# Mutating a minibinder against flagellar protein FliT

The target is flagellar protein FliT from the PVC group.

Target sequence: MSDQEIIAVLVKERERCRQLVQLYQSLRAARDQGALPDPEVLQTANRILTQVLTHIRDLPRKPSTSLDTEDNRQEARRLLREIGDLLERAIVAERETRERATPKPAPPAGAVMNRAMRMYAGT

Starting binder: MSARRKIRIELVEAMVEFLESIDEDESEEKRKELRRLAKEYKKAEEDEDADDEKAEKLIRELVKLLR

Here is the predicted structure of the unmutated complex.
């Protein structure tokens, strides 16, 4: 695999990671509007993540046979840095989509009052 | 452990392995730090009680080493 082919793979995987972030951000936006998550979008996101793994794993690992110039090595590092940034953003967005703890952080009027069943707080 | 967490663990490992293969001239200290971060990231993802923030911070630290 040539240097140009390796860089092209990394560019494609960066784009796939951008798509992944967009999908999780759209699920979060739908959740914020009270909509149920679209299962087709979830399935697409899982497929994209698997594709990124497969394509990165298939890159040549022999150091002596890949990226013969410092410029190409720097470009590959830059692309990997961008992929890492996008993965972090995807992890954050995915967690926010799943997290059901308190989408409404403000409790009902008299927060302790919503636990007024303890009578003590019902005043 | 979810399939997505396993895939993310393997992806971070693959990225580190590839980075090591292209940076033959990097210091052994940087290589050890990358491997350490990959191990800590795996632990953070495997620990269901762990704060997801830890996994996020470890990715940021790995990105800083990709300069």
């Amino acid at each position: 695999m040539s240097d140009q082919e390796i860089i092209a793979v990394l560019v494609k995987e960066r784009e796939r990671c951008r798509q992944l972030v967009q999908l999780y951000q759209s699920l979060r936006a739908a959740r914020d509007q009270g909509a149920l998550p679209d299962p087709e979008v979830l399935q697409t996101a899982n497929r994209i993540l698997t594709q990124v793994l497969t394509h990165i794993r298939d890159l040549p690992r022999k150091p002596s046979t890949s990226l013969d110039t410092e410029d190409n090595r720097q470009e590959a590092r830059r692309l990997l840095r961008e992929i890492g940034d996008l993965l972090e953003r995807a992890i954050v967005a995915e967690r926010e989509t799943r997290e059901r703890a308190t989408p409404k952080p403000a409790p009902p009027a008299g927060a302790v009052m919503n636990r007024a069943m303890r009578m003590y707080a019902g005043t | 452990m979810s399939a997505r967490r396993k895939i993310r663990i393997e992806l971070v490992e693959a990225m580190v392995e590839f980075l090591e293969s292209i940076d033959e001239d990097e210091s052994e200290e940087k290589r050890k730090e990358l491997r350490r971060l990959a191990k800590e990231y795996k632990k953070a993802e495997e620990d269901e009680d762990a704060d997801d923030e830890k996994a996020e911070k470890l990715i940021r630290e790995l990105v800083k080493l990709l300069r």

Nothing here was measured: all structures and effects on binding are computed predictions.

## Round 1

In the binder's first helix, Arg5 lies near the like-charged target Arg98, and Leu11 packs against target Val52, Leu53, Ile56 and Leu87. Does Arg5Lys + Leu11Ile gain or lose affinity?

Result: Neither; predicted affinity is conserved, and the starting design remains the baseline. Lys5 has no steady contact, and Ile11 keeps only Val52 and Leu53. Relieved repulsion may offset the thinner packing.

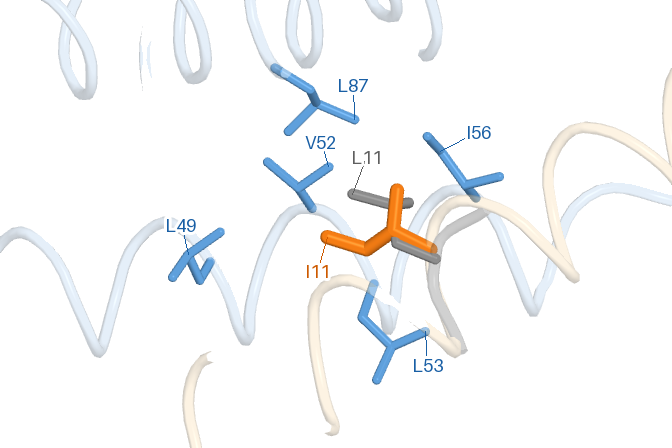
Leu11Ile amid target Val52, Leu53, Ile56 and Leu87, with the old side chain gray, the new one orange and target residues blue. Only one of the repeated predictions is pictured each time, with dashes for its possible hydrogen bonds; a bond that most other predictions lack is treated as absent in the text.

## Round 2

Phe18, in binder helix 1, rests against target Ile6, Leu10, Leu59 and Leu80. Is Phe18Tyr likely to hurt the interaction?

Result: No, the predicted interaction stays about the same, and so does the baseline. Tyr18 trades Ile6 and Leu10 for target Arg61, suggesting that either aromatic ring fits.

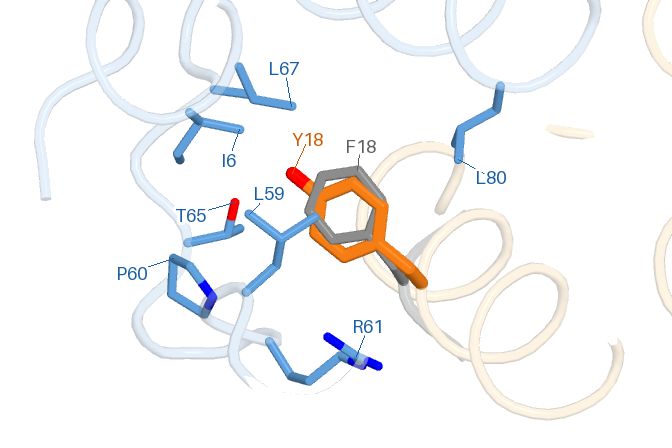
Phe18Tyr with target Ile6, Leu59, Arg61 and Leu80.

## Round 3

Binder Glu10, in helix 1, touches target Leu53 and forms a salt bridge with Arg57. Binder Tyr41, in helix 2, grazes target Ile91. Does Glu10Lys + Tyr41Met enhance binding?

Result: No, it reduces predicted binding and is dropped. Lys10 keeps Leu53 but loses the salt bridge, while Met41 makes no lasting contact. Charge reversal beside an arginine is a plausible cause, though neither mutation is tested alone.

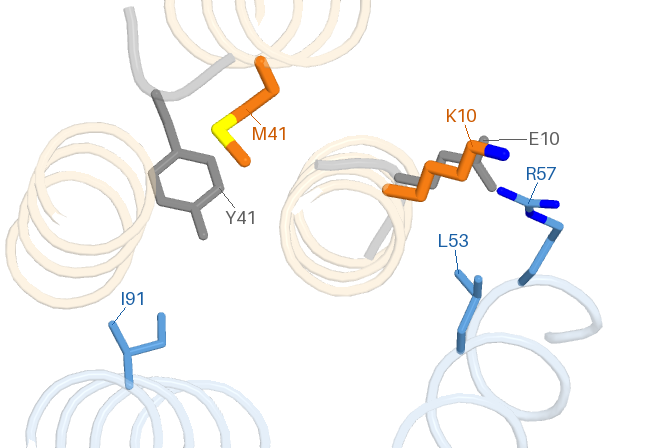
Glu10Lys + Tyr41Met with target Leu53, Arg57 and Ile91.

## Round 4

Asp52, in binder helix 3, leans on target Arg95 and pairs with Arg98. Does Asp52Glu favour binding or disfavour it?

Result: Neither, the prediction suggests, so Asp52 stays. The longer acid keeps both contacts but approaches the like-charged target Glu99, apparently offering no net advantage.

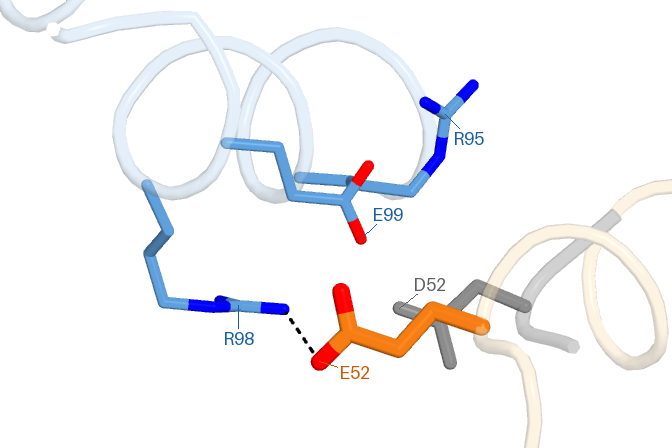
Asp52Glu with target Arg95, Arg98 and Glu99.

## Round 5

Asp23, in the loop after binder helix 1, packs against target Arg77 and makes a salt bridge with it. Does Asp23Ser gain or lose affinity?

Result: It gains predicted affinity and becomes the baseline. Ser23 hydrogen-bonds to Arg77, while binder Glu26 takes over the salt bridge. Removing one acid from this acidic loop may let it settle better around the arginine.

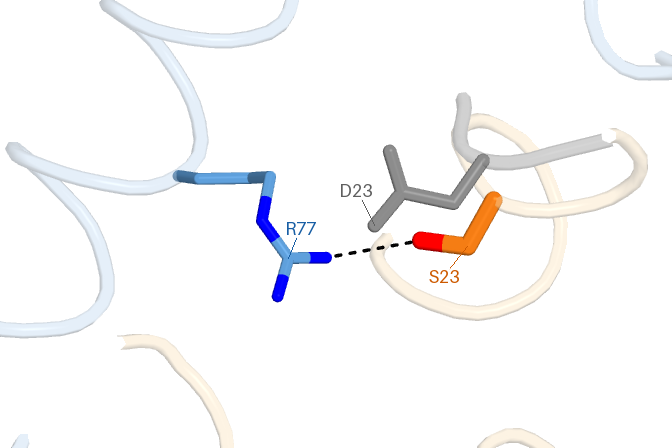
Asp23Ser beside target Arg77.

## Round 6

In binder helix 1, Arg8 touches target Ile91 and pairs with Glu94, while Ser21 meets the target loop at Arg61 and Lys62. Is Arg8Glu + Ser21Asp likely to hurt?

Result: No, modelled binding holds steady, and the baseline stands. Glu8 touches target Leu49 and Ile91, leaving Glu94 to binder Arg5. Asp21 adds a salt bridge to Arg61, a hydrogen bond to Lys62's backbone and contact with target Thr65. These gains may compensate for reversing Arg8's charge.

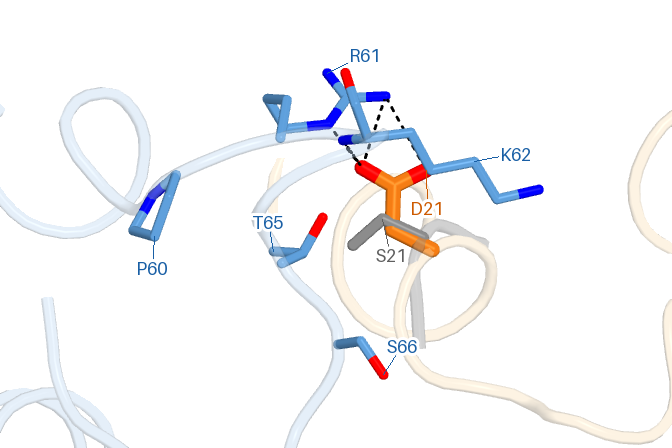
Ser21Asp with target Arg61, Lys62 and Thr65.

## Round 7

Binder Ser21 sits against target Arg61 and Lys62, and the binder's last residue, Arg67, just brushes target Arg81. Does Ser21Leu + Arg67Trp enhance binding?

Result: No, predicted binding falls sharply, and both are discarded. Leu21 touches target Arg61 and Pro63, and Trp67 lies on Arg81. Binder Ala14 loses its backbone hydrogen bond to Arg61, and Glu26 its bridge to target Arg77. Hydrophobic bulk may suit these charged surroundings poorly, but either mutation could be responsible.

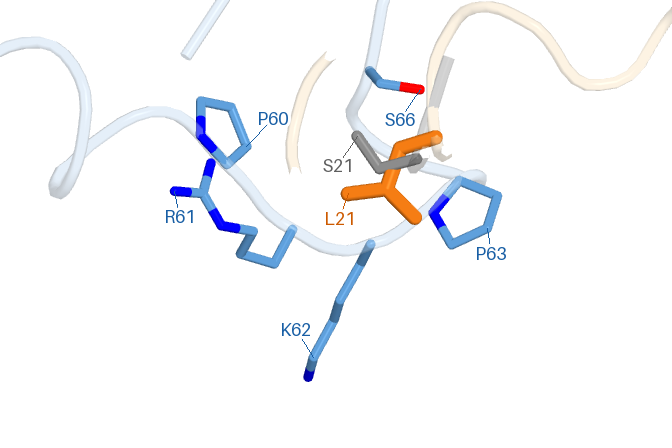
Ser21Leu with target Arg61, Lys62 and Pro63.

## Round 8

Binder Glu17 (helix 1) and Arg60 (helix 3) form salt bridges with target Arg61 and Glu88, respectively. Does Glu17Gln + Arg60Lys favour binding or disfavour it?

Result: Neither, by prediction, and the baseline is kept. Both new residues touch the same partners without salt bridges, so these charge pairs seem dispensable.

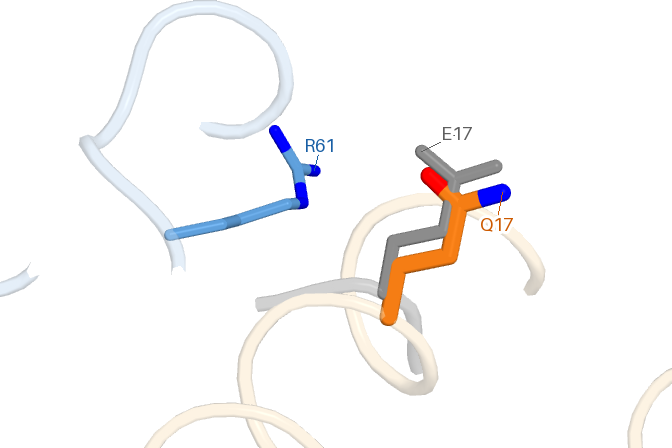
Glu17Gln beside target Arg61.

## Round 9

Val63, in binder helix 3, packs against target Arg81, Gly84 and Asp85. Does Val63Ser gain or lose affinity?

Result: Neither; computed affinity is conserved, and Val63 stays. Ser63 hydrogen-bonds to Asp85's side chain and backbone, perhaps making up for the lost packing.

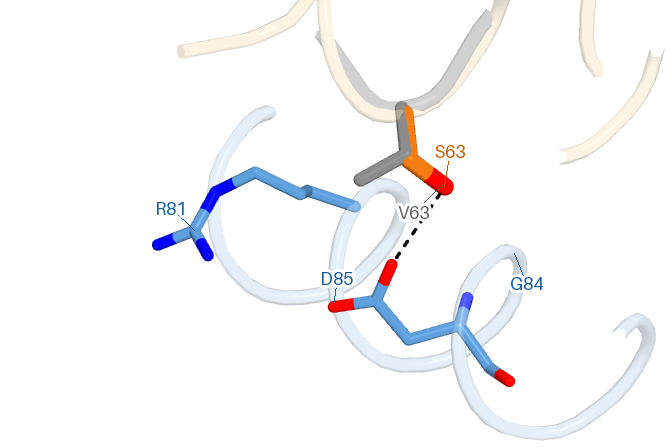
Val63Ser with target Arg81, Gly84 and Asp85.

## Round 10

Leu66, in the binder's tail, contacts target Leu80 and Arg81. Is Leu66Phe likely to hurt the interaction?

Result: No, little change is predicted, and it is not adopted. Phe66 keeps both partners, so the ring seems to fit. Nearby, binder Arg67 gains a backbone hydrogen bond to target Arg77, while binder Glu26 loses its salt bridge there.

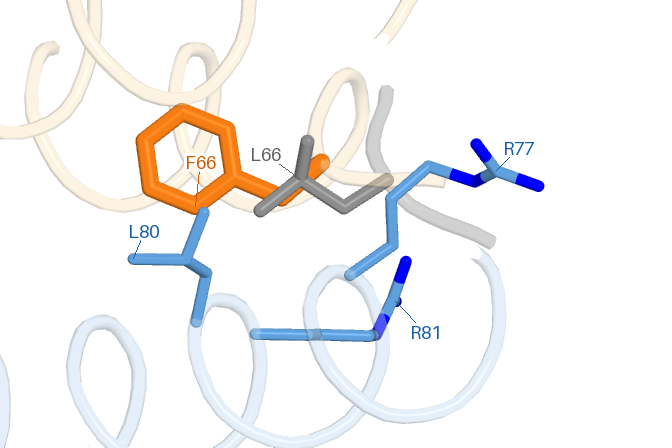
Leu66Phe with target Arg77, Leu80 and Arg81.

## Round 11

Binder Val63 faces target Gly84, between Arg81 and Asp85. Does Val63Tyr enhance binding?

Result: No, it greatly reduces predicted binding and is rejected. Tyr63 reaches target Leu80 but leaves Asp85, and binder Met15 loses target Ile56. Since valine and serine both fit, the ring probably crowds the close approach that glycine allows.

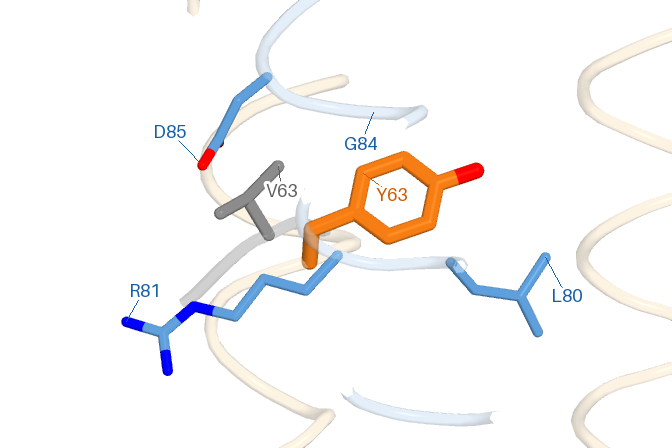
Val63Tyr with target Leu80, Arg81, Gly84 and Asp85.

## Round 12

In binder helix 1, Arg4 touches target Asn46 and pairs with Glu94 near Arg98, while Met15 packs against target Ile56, Leu80 and Ile83. Does Arg4Phe + Met15Leu favour binding or disfavour it?

Result: The model disfavours it, so the baseline stands. Phe4 touches target Tyr24, Leu49 and Glu94 with no salt bridge, and Leu15 no longer reaches Leu80. Either loss could matter.

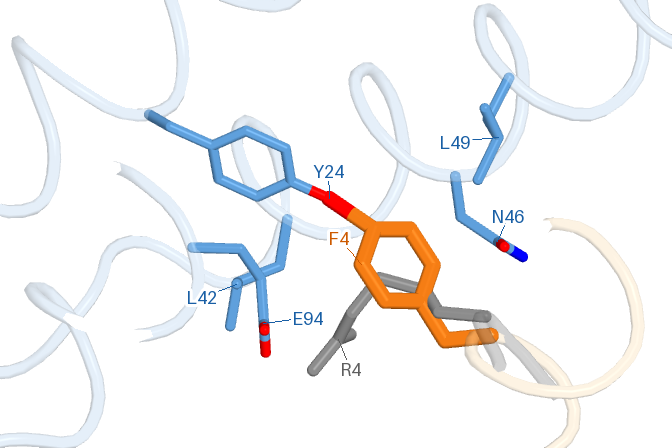
Arg4Phe with target Tyr24, Asn46, Leu49 and Glu94.

## Round 13

Binder loop residue Glu26 pairs with target Arg77, and binder Leu66 touches target Leu80 and Arg81. Does Glu26Trp + Leu66Phe gain or lose affinity?

Result: It gains predicted affinity, and both join Ser23 in the baseline. Trp26 lies against Arg77, while Phe66 keeps its partners and makes a backbone hydrogen bond to Arg81. Aromatic rings often pair well with arginine. As Leu66Phe alone was neutral, the gain probably needs Trp26, by itself or together with Phe66.

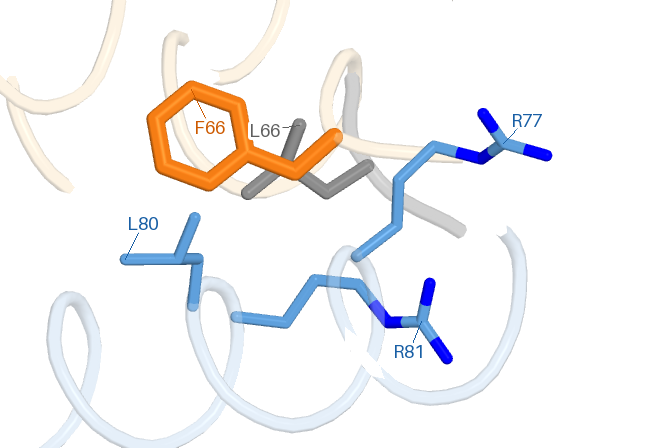
Leu66Phe with target Arg77, Leu80 and Arg81.

## Round 14

Binder Phe18 now touches target Ile6, Leu59 and Leu80. Is Phe18Tyr likely to hurt this baseline?

Result: No, the modelled interaction is much the same, and Phe18 stays. Tyrosine again gives up Ile6 for target Arg61, its hydroxyl apparently bringing no net benefit.

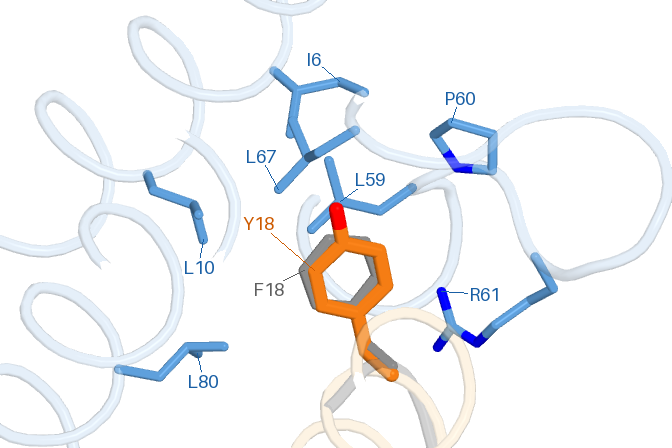
Phe18Tyr with target Ile6, Leu59, Arg61 and Leu80.

## Round 15

Binder Arg4 touches target Asn46 and bridges to Glu94. Does Arg4Phe alone enhance binding?

Result: No, predicted binding is essentially unaltered, and Arg4 stays. Phe4 packs against target Tyr24, Ala45 and Asn46, perhaps replacing the salt bridge's contribution. This casts suspicion on Met15Leu in round 12, although the baseline differed.

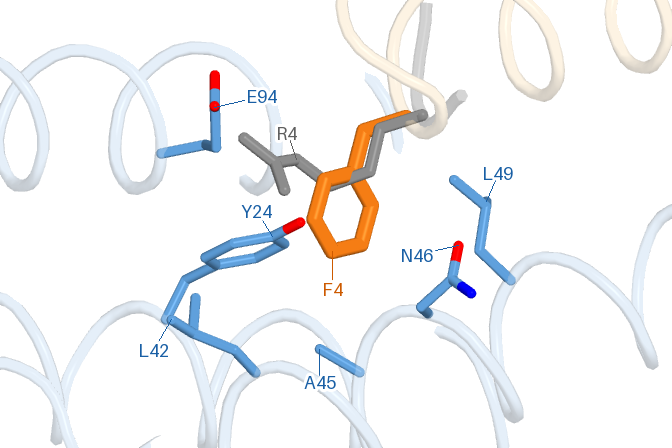
Arg4Phe with target Tyr24, Ala45, Asn46 and Glu94.

## Round 16

Binder Arg8 stretches along target Leu49, Leu87 and Ile91 and pairs with Glu94. Does Arg8His favour binding or disfavour it?

Result: It is predicted to disfavour binding and is dropped. The shorter His8 keeps Leu49 and Ile91 but loses Leu87 and the salt bridge. Glu8 also lost that bridge in round 6, but there binder Arg5 stepped in and Asp21 added contacts, which may explain the difference.

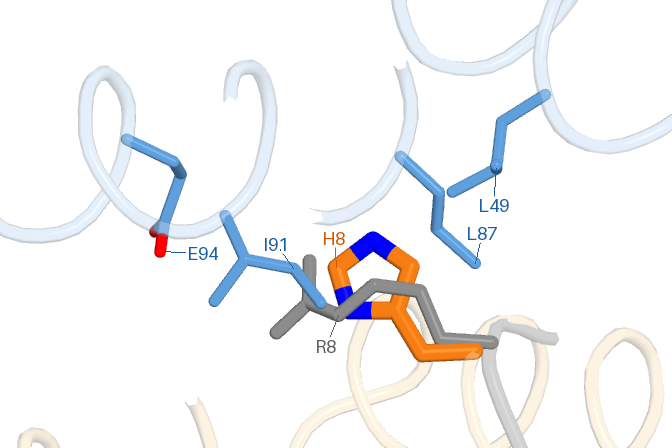
Arg8His with target Leu49, Leu87, Ile91 and Glu94.

## Round 17

Ile7, in binder helix 1, packs against target Leu49, Thr50 and Leu53. Does Ile7Leu gain or lose affinity?

Result: Neither; predicted affinity is conserved, and Ile7 stays. Leu7 keeps Leu49 and Thr50 but leaves Leu53, suggesting some latitude in hydrophobic shape here.

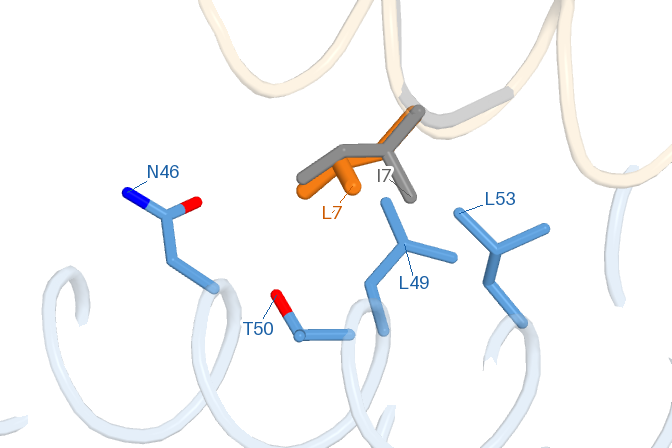
Ile7Leu with target Leu49, Thr50 and Leu53.

## What does FliT want from a binder?

The best design is that of round 13, carrying Asp23Ser + Glu26Trp + Leu66Phe. It is predicted to bind far better than the starting design, with a confidently modelled interface.

Final binder: MSARRKIRIELVEAMVEFLESISEDWSEEKRKELRRLAKEYKKAEEDEDADDEKAEKLIRELVKLFR

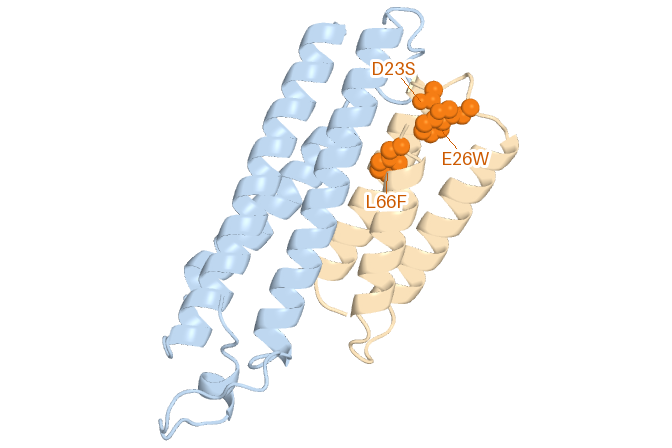
The final complex, with the target pale blue, the binder pale orange and the mutated side chains as orange spheres.

The predictions favour a hydrophobic face on binder helix 1, where Ile7, Leu11, Met15, Phe18 and Leu19 cover a target surface including Leu49, Leu53, Ile56, Leu80 and Leu87. Similar side chains are tolerated at positions 7, 11 and 18, while methionine looks the safer choice at 15.

Around this core, they favour a long, positive Arg8 reaching target Glu94, and acids at binder positions 10, 52 and 56 facing target Arg57, Arg98 and Arg95. Both predicted gains involve target Arg77 and its surroundings: a small hydrogen-bonding Ser23, and an aromatic Trp26 accompanied by Phe66 against target Leu80 and Arg81.

Binder position 63 should stay small opposite target Gly84. The predictions argue against tyrosine there and histidine at 8, and against Ser21Leu + Arg67Trp and Glu10Lys + Tyr41Met, whose individual effects remain unresolved.